# Tuning a nanobody against a PadR family regulator

The target is a PadR family transcriptional regulator from Acidobacteriota, possibly just one domain of it.

Target sequence: MEPLSEAVLFILLSLAEQPRHGYSILKDVEEMSAGRVLLSTGTLYGALRRLLEDRWIERVKQQDTTRGKVAYRLTGSGLTRVQHEMERMKHITRLARVRVAAKEA

Starting nanobody, numbered sequentially along the chain: EVQLQASGGGLVQPGGSLRLSCAASGITFSNVYMSWYRQAPGKQREVVATITDEGVVMYQDSVEGRFTISRDMAKNTVYLQMNSLKPEDTAVYFCNAEVTDDDPKEYWGQGTQVTVSS

Here is the predicted structure of the unmutated complex.
């Protein structure tokens, strides 16, 4: 349907590497994007809520009432969605190389 | 009218404790993420702890295990229990509310100074 937003793509990529808690996702997205994607906590958790509803991610363990800390991981369907986005980007890259190379002398 | 009133700051020796409070009015916690931020002189404001509308908590690495965020739904108040304080925790602390509905808005309380002097 629609391409993934840059923020959502980086969140999914962060979780493709390993399961993570929210702060770890926030930091990893900042690092992967070279500082271009800085998520507020509201934006992060809003995105996580939607990704959970779509079943692209899942919670790793039950929320403990004493801690309330939650980790997330990528699901198989989430990985498939990322792979579709990668194929779209591969196509765009191949097209760009042809068009840029055509600008020869 | 949303208002956030932060209090509880002060001067404390290293290893000491403080409890910050942020009383909210004009807002319900059921659709709000509450956070504590801090800003040291010459540094950027940084998130310290967050508690979501579902009760999920997040902590900055440097405060994990020492600070605890919590809320009292009946008093409409969020807290930051700060234990084992270090000089690097010296900063102005701000509470923040981020509304999660389809018209997202962000509200800031006035800061409360925390000073940890050796």
């Amino acid at each position: 349907m629609e391409p993934l937003s840059e923020a959502v793509l980086f969140i999914l990529l962060s979780l493709a590497e390993q399961p993570r808690h929210g702060y770890s996702i926030l930091k990893d997205v900042e690092e992967m994007s070279a500082g271009r994607v800085l998520l507020s906590t509201g934006t992060l958790y809003g995105a996580l809520r939607r990704l959970l509803e779509d079943r692209w991610i899942e919670r790793v363990k039950q929320q403990d009432t004493t801690r309330g800390k939650v980790a997330y991981r990528l699901t198989g369907s989430g990985l498939t969605r990322v792979q579709h986005e990668m194929e779209r980007m591969k196509h765009i890259t191949r097209l760009a190389r042809v068009r840029v190379a055509a600008k020869e002398a | 009218e949303v208002q956030l009133q932060a209090s509880g700051g002060g001067l404390v020796q290293p290893g000491g404790s403080l409890r910050l409070s942020c009383a909210a009015s004009g807002i319900t916690f059921s659709n709000v993420y509450m956070s504590w931020y801090r800003q040291a002189p010459g540094k950027q404001r940084e998130v310290v702890a967050t508690i979501t509308d579902e009760g999920v908590v997040m902590y900055q690495d440097s405060v994990e295990g020492r600070f605890t965020i919590s809320r009292d739904m009946a008093k409409n108040t969020v807290y930051l229990q700060m234990n084992s304080l270090k000089p690097e925790d010296t900063a102005v602390y701000f509470c923040n509310a981020e509304v999660t509905d389809d018209d997202p808005k962000e509200y800031w309380g006035q800061g409360t100074q925390v000073t940890v002097s050796s």

All structures here are computer models, and the effects on binding are predicted from those models rather than measured.

1. With M58E and Y59F, predicted binding weakens, and the starting design remains the current lead. The nanobody's Met58, in CDR2, lies against the target's Gly22, Tyr23, Thr41 and Tyr45, while its neighbor Tyr59 only grazes Tyr23. The variant has no reliable modelled position on the target. Putting a charge into methionine's snug site is a plausible cause, though the two swaps cannot be separated.

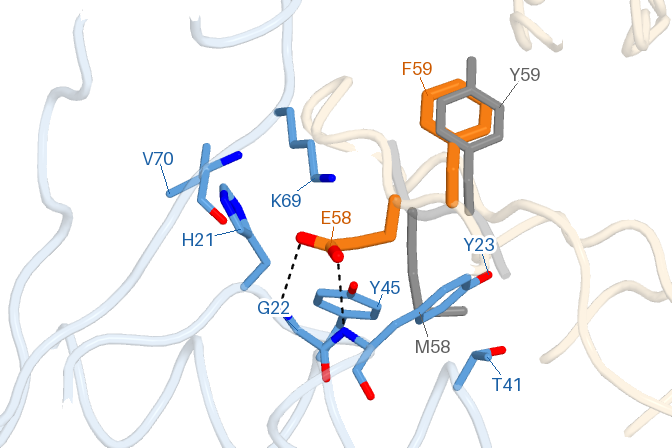
M58E and Y59F near the target's Gly22, Tyr23, Thr41 and Tyr45, with old side chains in gray, new ones in orange and target residues in blue. These views use one predicted model apiece and draw its polar contacts as dashes; the discussion ignores those that don't recur across predictions.

2. Next come T52Y and V57Y, both in CDR2, and binding is predicted to worsen. In the current lead, Thr52 touches the target's Tyr45, while Val57 rests on the Gly68–Lys69 loop and forms a backbone-to-backbone hydrogen bond with Gly68. With both tyrosines, the model finds no convincing fit. Either could be responsible, and neither is kept.

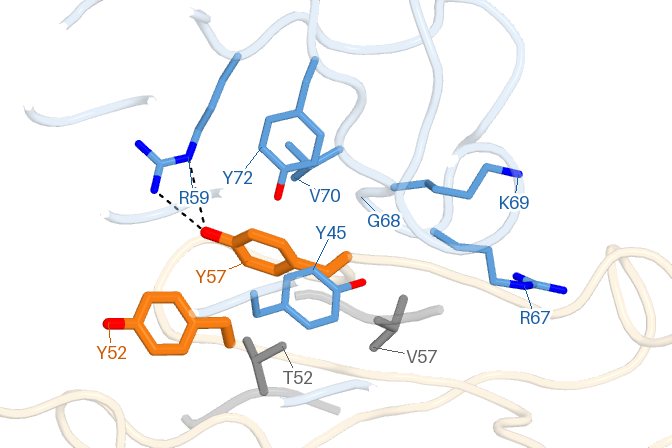
T52Y and V57Y with the target's Tyr45, Gly68 and Lys69.

3. In the Y33F variant, the computed bond with the target is weaker than in the current lead. The nanobody's Tyr33, in CDR1, sits against the target's Gly42 and Tyr45. Phenylalanine keeps the ring and loses only the hydroxyl, yet the complex becomes uncertain. No hydrogen bond from that hydroxyl to the target is evident, so the contacts leave the loss unexplained. Tyr33 stays.

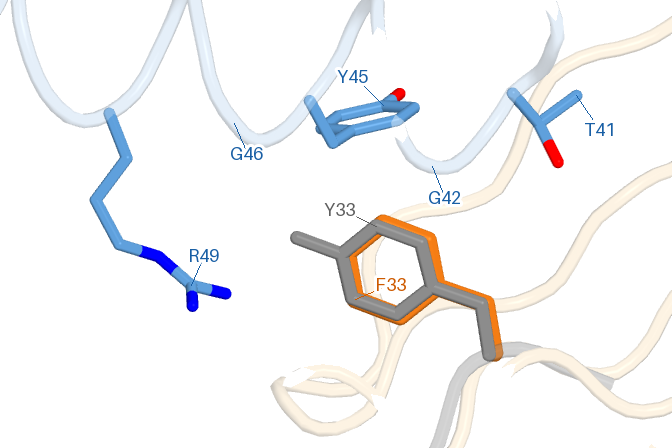
Y33F beside the target's Gly42 and Tyr45.

4. In the variant with T52F and E106Q, predicted recognition of the target is far better, and it becomes the current lead. Phe52 reaches the target's Thr41 as well as Tyr45, while Gln106 in CDR3 brushes Ser40, where glutamate had no lasting contact. The nanobody's Thr50 and Asp53 gain hydrogen bonds to Thr41 and Tyr45 respectively, and its Met58 trades the target's Tyr23 for Leu44. Its Glu54 loses salt bridges to Arg49 and Arg59. A ring filling space along the target's helix is an appealing explanation, but the gain belongs to the pair.

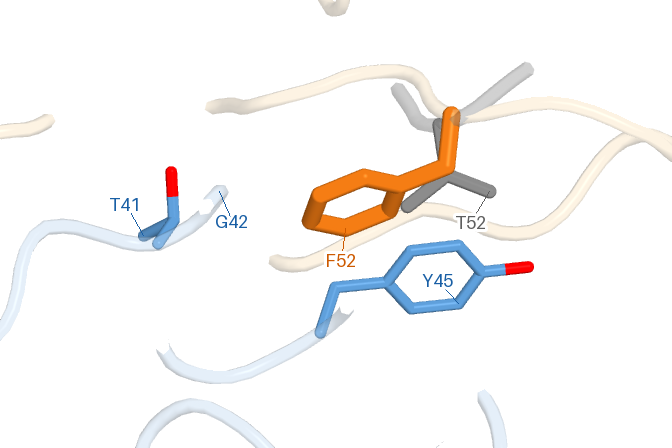
T52F with the target's Thr41, Gly42 and Tyr45.

5. Introducing D53M sharply lowers predicted binding. The nanobody's Asp53, in CDR2, forms a salt bridge with the target's Arg49 and both touches and hydrogen-bonds to Tyr45. Methionine cannot supply that charge, and the variant fails to settle into a credible complex. The site appears to favor an acid, so Asp53 is retained.

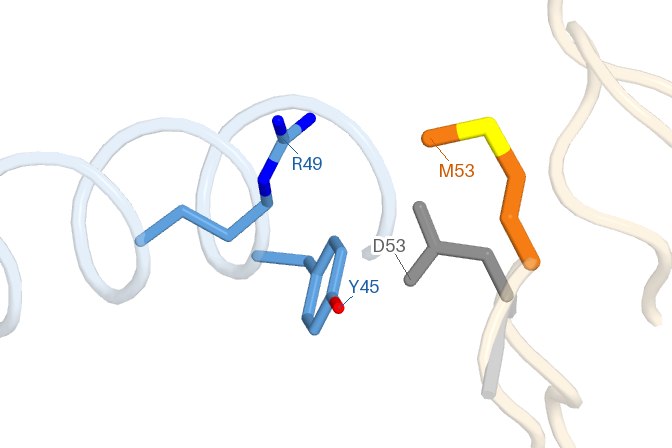
D53M next to the target's Tyr45 and Arg49.

6. With V57D, modelled binding weakens greatly, and the swap is dropped. An aspartate near the target's Lys69 might look attractive, but the nanobody's Val57 works through close contact with that loop and a backbone bond to Gly68. The variant cannot be placed with any certainty. Valine's branched, nonpolar side chain probably supports this strand-like pairing better than a small acid does.

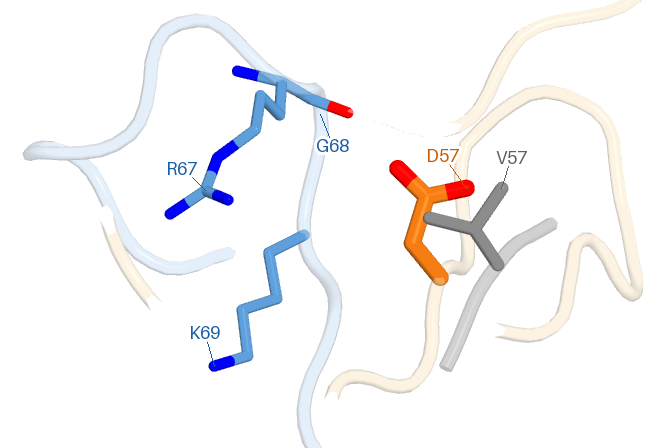
V57D alongside the target's Arg67, Gly68 and Lys69.

7. The next variant pairs F52T with E54D, and predicted binding is far worse. Returning to threonine removes the nanobody's ring from the target's Thr41 and Tyr45, while Glu54, also in CDR2, has only a faint contact with Arg59 to lose. No dependable complex emerges. The missing ring is the likelier culprit, though this pairing cannot prove it. The current lead stands.

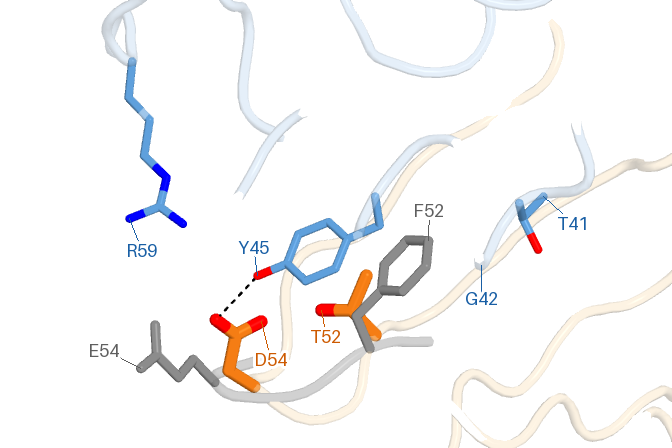
F52T and E54D with the target's Thr41, Tyr45 and Arg59.

8. With F52T and E98L, the predicted bond with the target is much weaker than in the current lead. Besides removing the ring again, this variant replaces the nanobody's Glu98 in CDR3, which hydrogen-bonds to the target's Ser40 and the backbone of Gly42. Acids often suit the exposed backbone at the start of a helix, and leucine's side chain cannot accept such bonds. The binding arrangement becomes unreliable, with the blame unassigned, and both swaps are discarded.

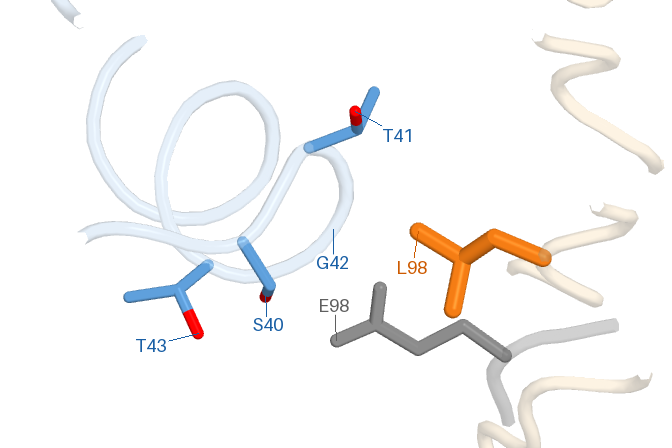
E98L near the target's Ser40, Gly42 and Thr43.

9. In the variant with F52V and Q106E, computed recognition is much poorer. Valine is nonpolar but has far less reach than the phenylalanine spanning the target's Thr41 and Tyr45. Glutamate restores the starting charge at the nanobody's position 106, beside the target's Ser40. The model offers no trustworthy fit, which is consistent with a need for the ring but does not clear Q106E. Neither goes forward.

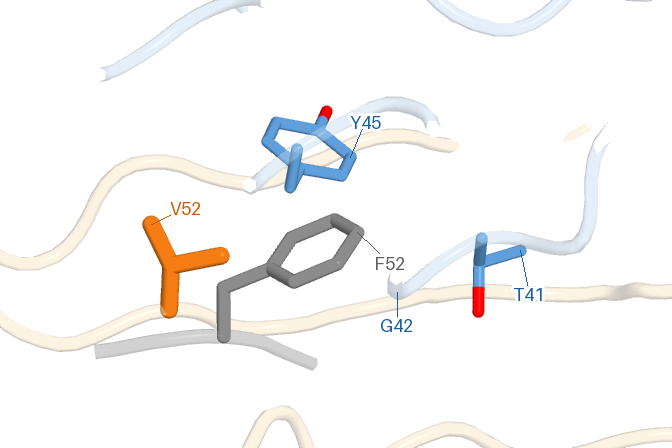
F52V by the target's Thr41, Gly42 and Tyr45.

10. Introducing Y59L raises predicted binding, and this variant takes over as the current lead. The nanobody's Tyr59 only skims the target's Tyr23 and Thr66, whereas leucine settles against Thr66. Elsewhere, framework residue Val47 loses contact with the target's Tyr23. A more compact nonpolar side chain seems to fit the loop around Thr66 better.

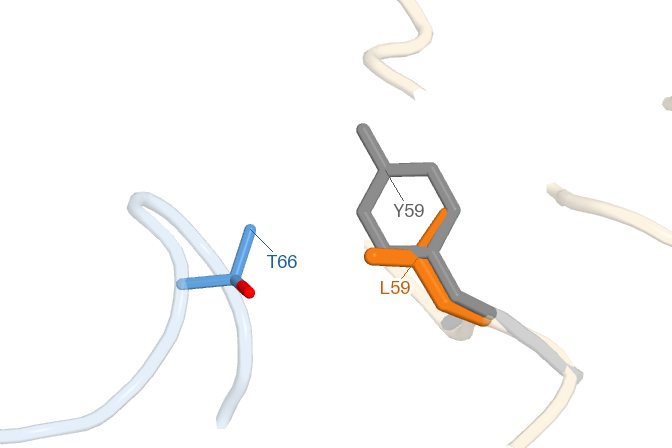
Y59L with the target's Thr66.

11. With E54D alone, predicted binding weakens. In the current lead, the nanobody's Glu54 once again forms a salt bridge with the target's Arg59. The shorter aspartate instead touches and hydrogen-bonds to Tyr45, while the neighboring Asp53 loses its own bond to that tyrosine. The charge is unchanged, so reach probably matters here, and Glu54 stays.

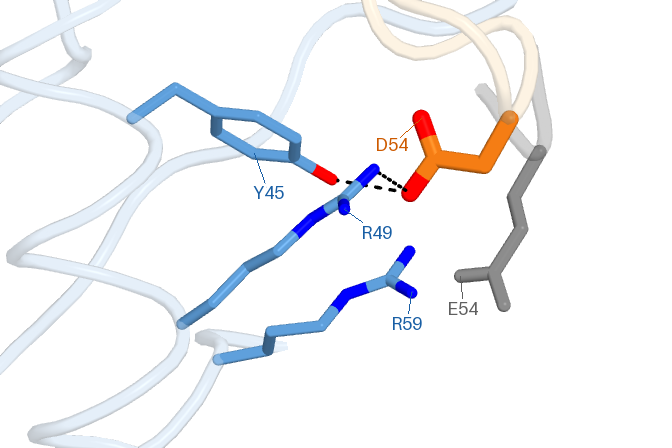
E54D among the target's Tyr45, Arg49 and Arg59.

12. Now it is the turn of Y33N, and modelled binding worsens dramatically. Asparagine is small and polar, with little to replace the broad face that the nanobody's Tyr33 lays against the target's Gly42 and Tyr45. The variant has no well-defined placement and is set aside.

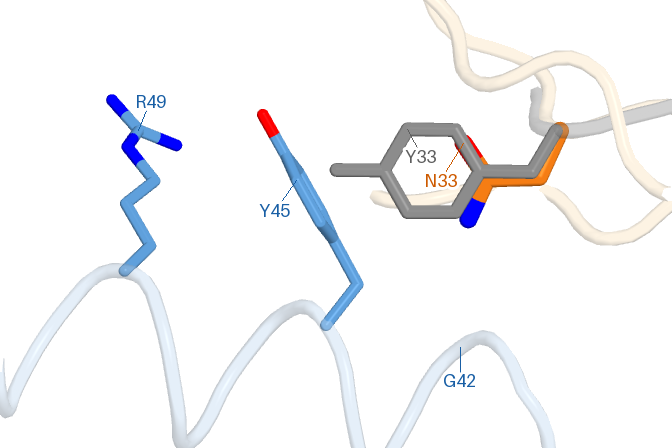
Y33N near the target's Gly42, Tyr45 and Arg49.

13. In the Y33L variant, the expected bond with the target is far weaker than in the current lead. Leucine offers a nonpolar replacement for the nanobody's Tyr33, yet again no convincing complex forms. Greasiness alone appears insufficient. Because the target's Gly42 has no side chain, a flat ring may lie against the helix there in a way that branched leucine cannot. Tyrosine is kept.

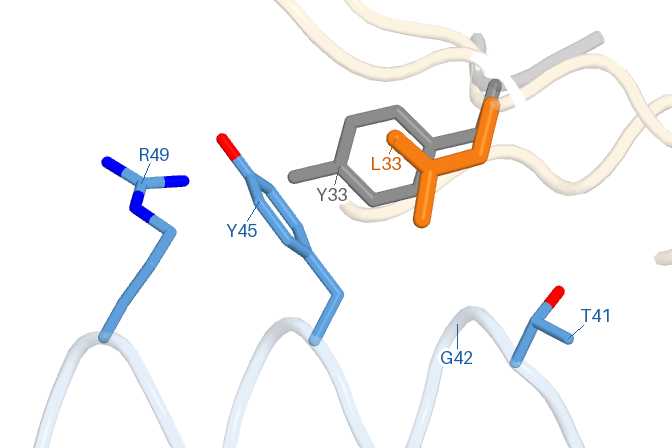
Y33L with the target's Thr41, Gly42 and Tyr45.

14. In the V57I variant, predicted recognition is essentially intact. Isoleucine preserves the backbone bond to the target's Gly68 and the contacts with Gly68 and Lys69. Both side chains are nonpolar and branch close to the backbone, which may be what this position needs. The extra carbon brings no clear benefit, so the current lead keeps Val57.

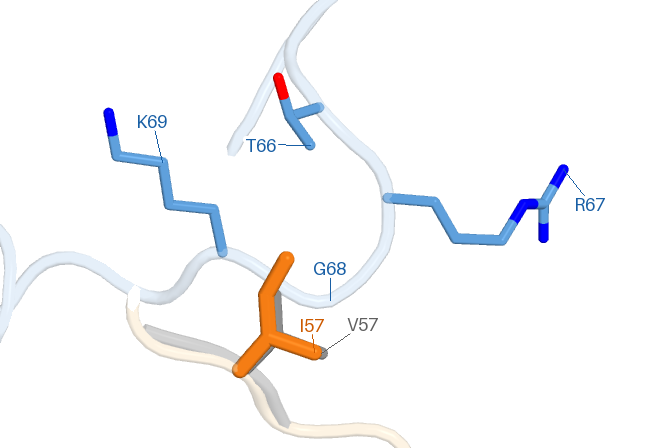
V57I along the target's loop from Thr66 to Lys69.

15. Introducing F52S lowers predicted binding by a wide margin. Serine still touches the target's Tyr45 but no longer reaches Thr41, and the nanobody's Asp53 loses its hydrogen bond to Tyr45. New contacts from its Val47 and Met58 to the target's Tyr23, and from its Thr50 to Tyr45, do not compensate. This single swap shows that Phe52 matters in its own right, probably by filling space and steadying CDR2, and the ring stays.

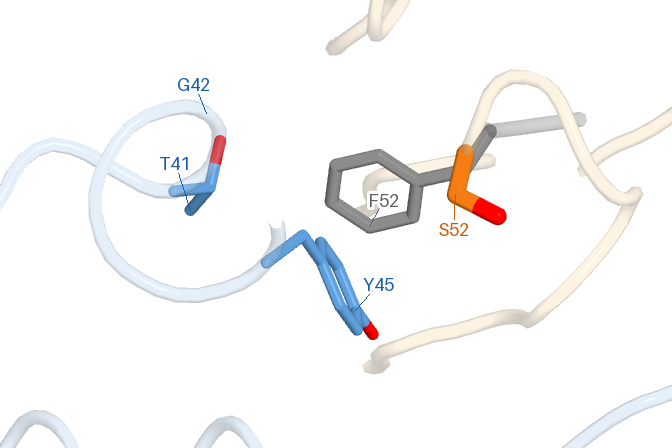
F52S beside the target's Thr41, Gly42 and Tyr45.

16. With T50S, predicted binding improves, giving a new current lead. Serine at this CDR2 position keeps threonine's contact and hydrogen bond with the target's Thr41. The nanobody's Phe52 now also touches Gly42, and its framework residue Glu64 reaches Thr66, though it comes close to the like-charged Asp64 of the target. Removing a methyl group may let the surfaces nestle closer while preserving the useful hydroxyl.

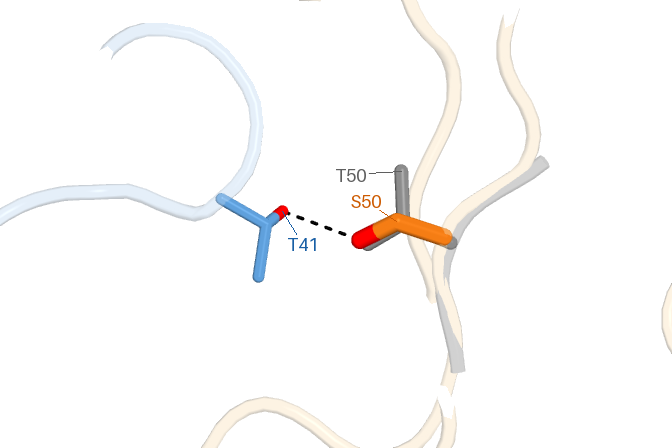
T50S with the target's Thr41.

17. Next are D53I and G55H in CDR2, and computed binding is far worse. The nanobody's Asp53 had engaged the target's Tyr45 and Arg49, and Gly55 had lightly touched Gly68, but neither replacement holds a lasting contact. The whole nanobody shifts: its Val57 moves onto Tyr45, its Tyr33 gains Thr41, and its Phe52 leaves Thr41 and Gly42. The lost salt bridge echoes D53M, although replacing a flexible glycine could also distort the loop. Both swaps are dropped.

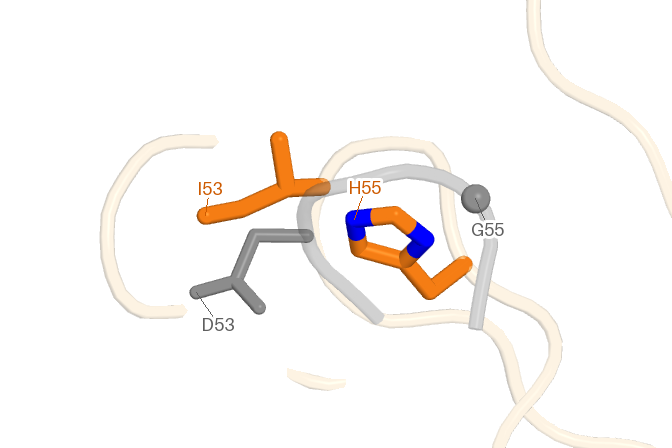
D53I and G55H, with the old binder laid onto the new pose and no target residue close enough to be drawn.

18. When Y33F is made on the current lead, the predicted bond with the target is weaker. This time the ring stays against the target's Gly42 and Tyr45, but its surroundings change. The nanobody's Ser50 switches its hydrogen bonding from Thr41 to Tyr23, its Phe52 loses Gly42, its Met58 loses Thr41, and its Val57 gains Lys69. The hydroxyl may help indirectly by keeping these residues aligned, and Tyr33 is retained.

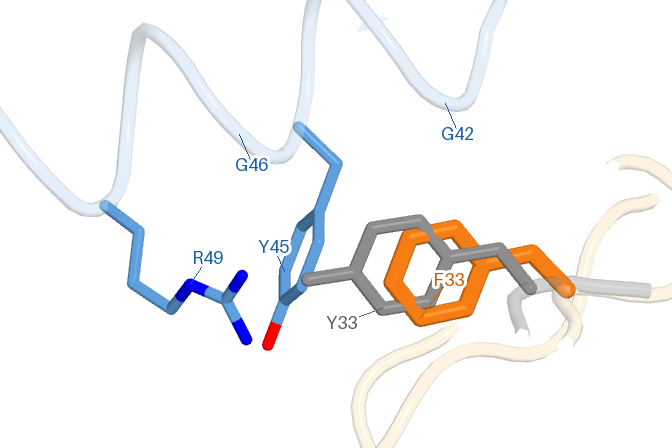
Y33F near the target's Gly42, Tyr45 and Arg49.

19. In the variant with Y33F and D102G, predicted recognition is about unchanged, so the current lead stands. Phe33 keeps the contacts with the target's Gly42 and Tyr45, and position 102 in CDR3 has no steady contact before or after. The nanobody's Val57 gains Lys69, while its Glu64 moves away from the target's Asp64 and Thr66. D102G seems to offset the cost of Y33F, though the contacts do not clearly show how.

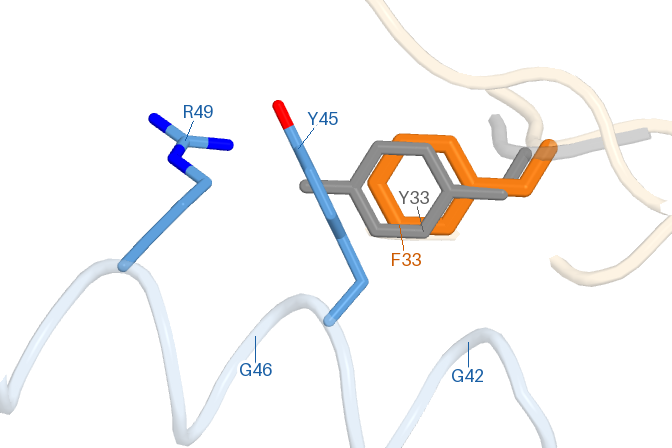
Y33F with the target's Gly42, Tyr45 and Gly46.

The best design overall is variant 16, which carries T50S, T52F, Y59L and E106Q. It is predicted to bind far better than the starting nanobody, and its interface is modelled with confidence.

Final sequence: EVQLQASGGGLVQPGGSLRLSCAASGITFSNVYMSWYRQAPGKQREVVASIFDEGVVMLQDSVEGRFTISRDMAKNTVYLQMNSLKPEDTAVYFCNAEVTDDDPKQYWGQGTQVTVSS

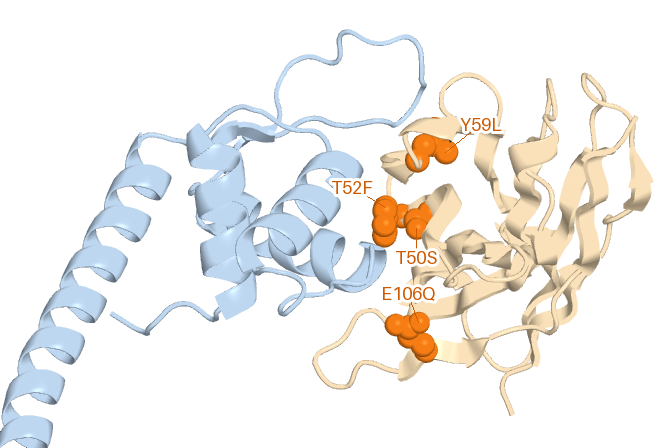
The whole final complex, with the target in pale blue, the nanobody in pale orange and the side chains that differ from the start as orange spheres.

What does this target want from a binder? The predictions favor aromatic rings against its helical patch of Thr41, Gly42 and Tyr45, supplied by the nanobody's Phe52 and, preferably, tyrosine at 33. Beside them, a small hydroxyl side chain at 50 bonds to Thr41, and Met58 nestles among the target's Gly22, Thr41, Leu44 and Tyr45.

Around that core, the models favor an acid at the nanobody's position 53 for the target's Arg49, and glutamate over aspartate at 54. Valine or isoleucine at 57 suits the backbone pairing with the target's Gly68, and leucine beats tyrosine at 59. In the final model, the nanobody's Glu98 bonds to Ser40 and Thr43, its Glu64 pairs with Lys69, and its Val47, Gln60 and Asp61 cover Tyr23. These residues, like Met58 and Gln106, were never changed on their own, so their individual worth is less certain.

The predictions argue against small side chains at the nanobody's position 52, nonaromatic ones at 33, nonpolar replacements for Asp53 and an acid at 57.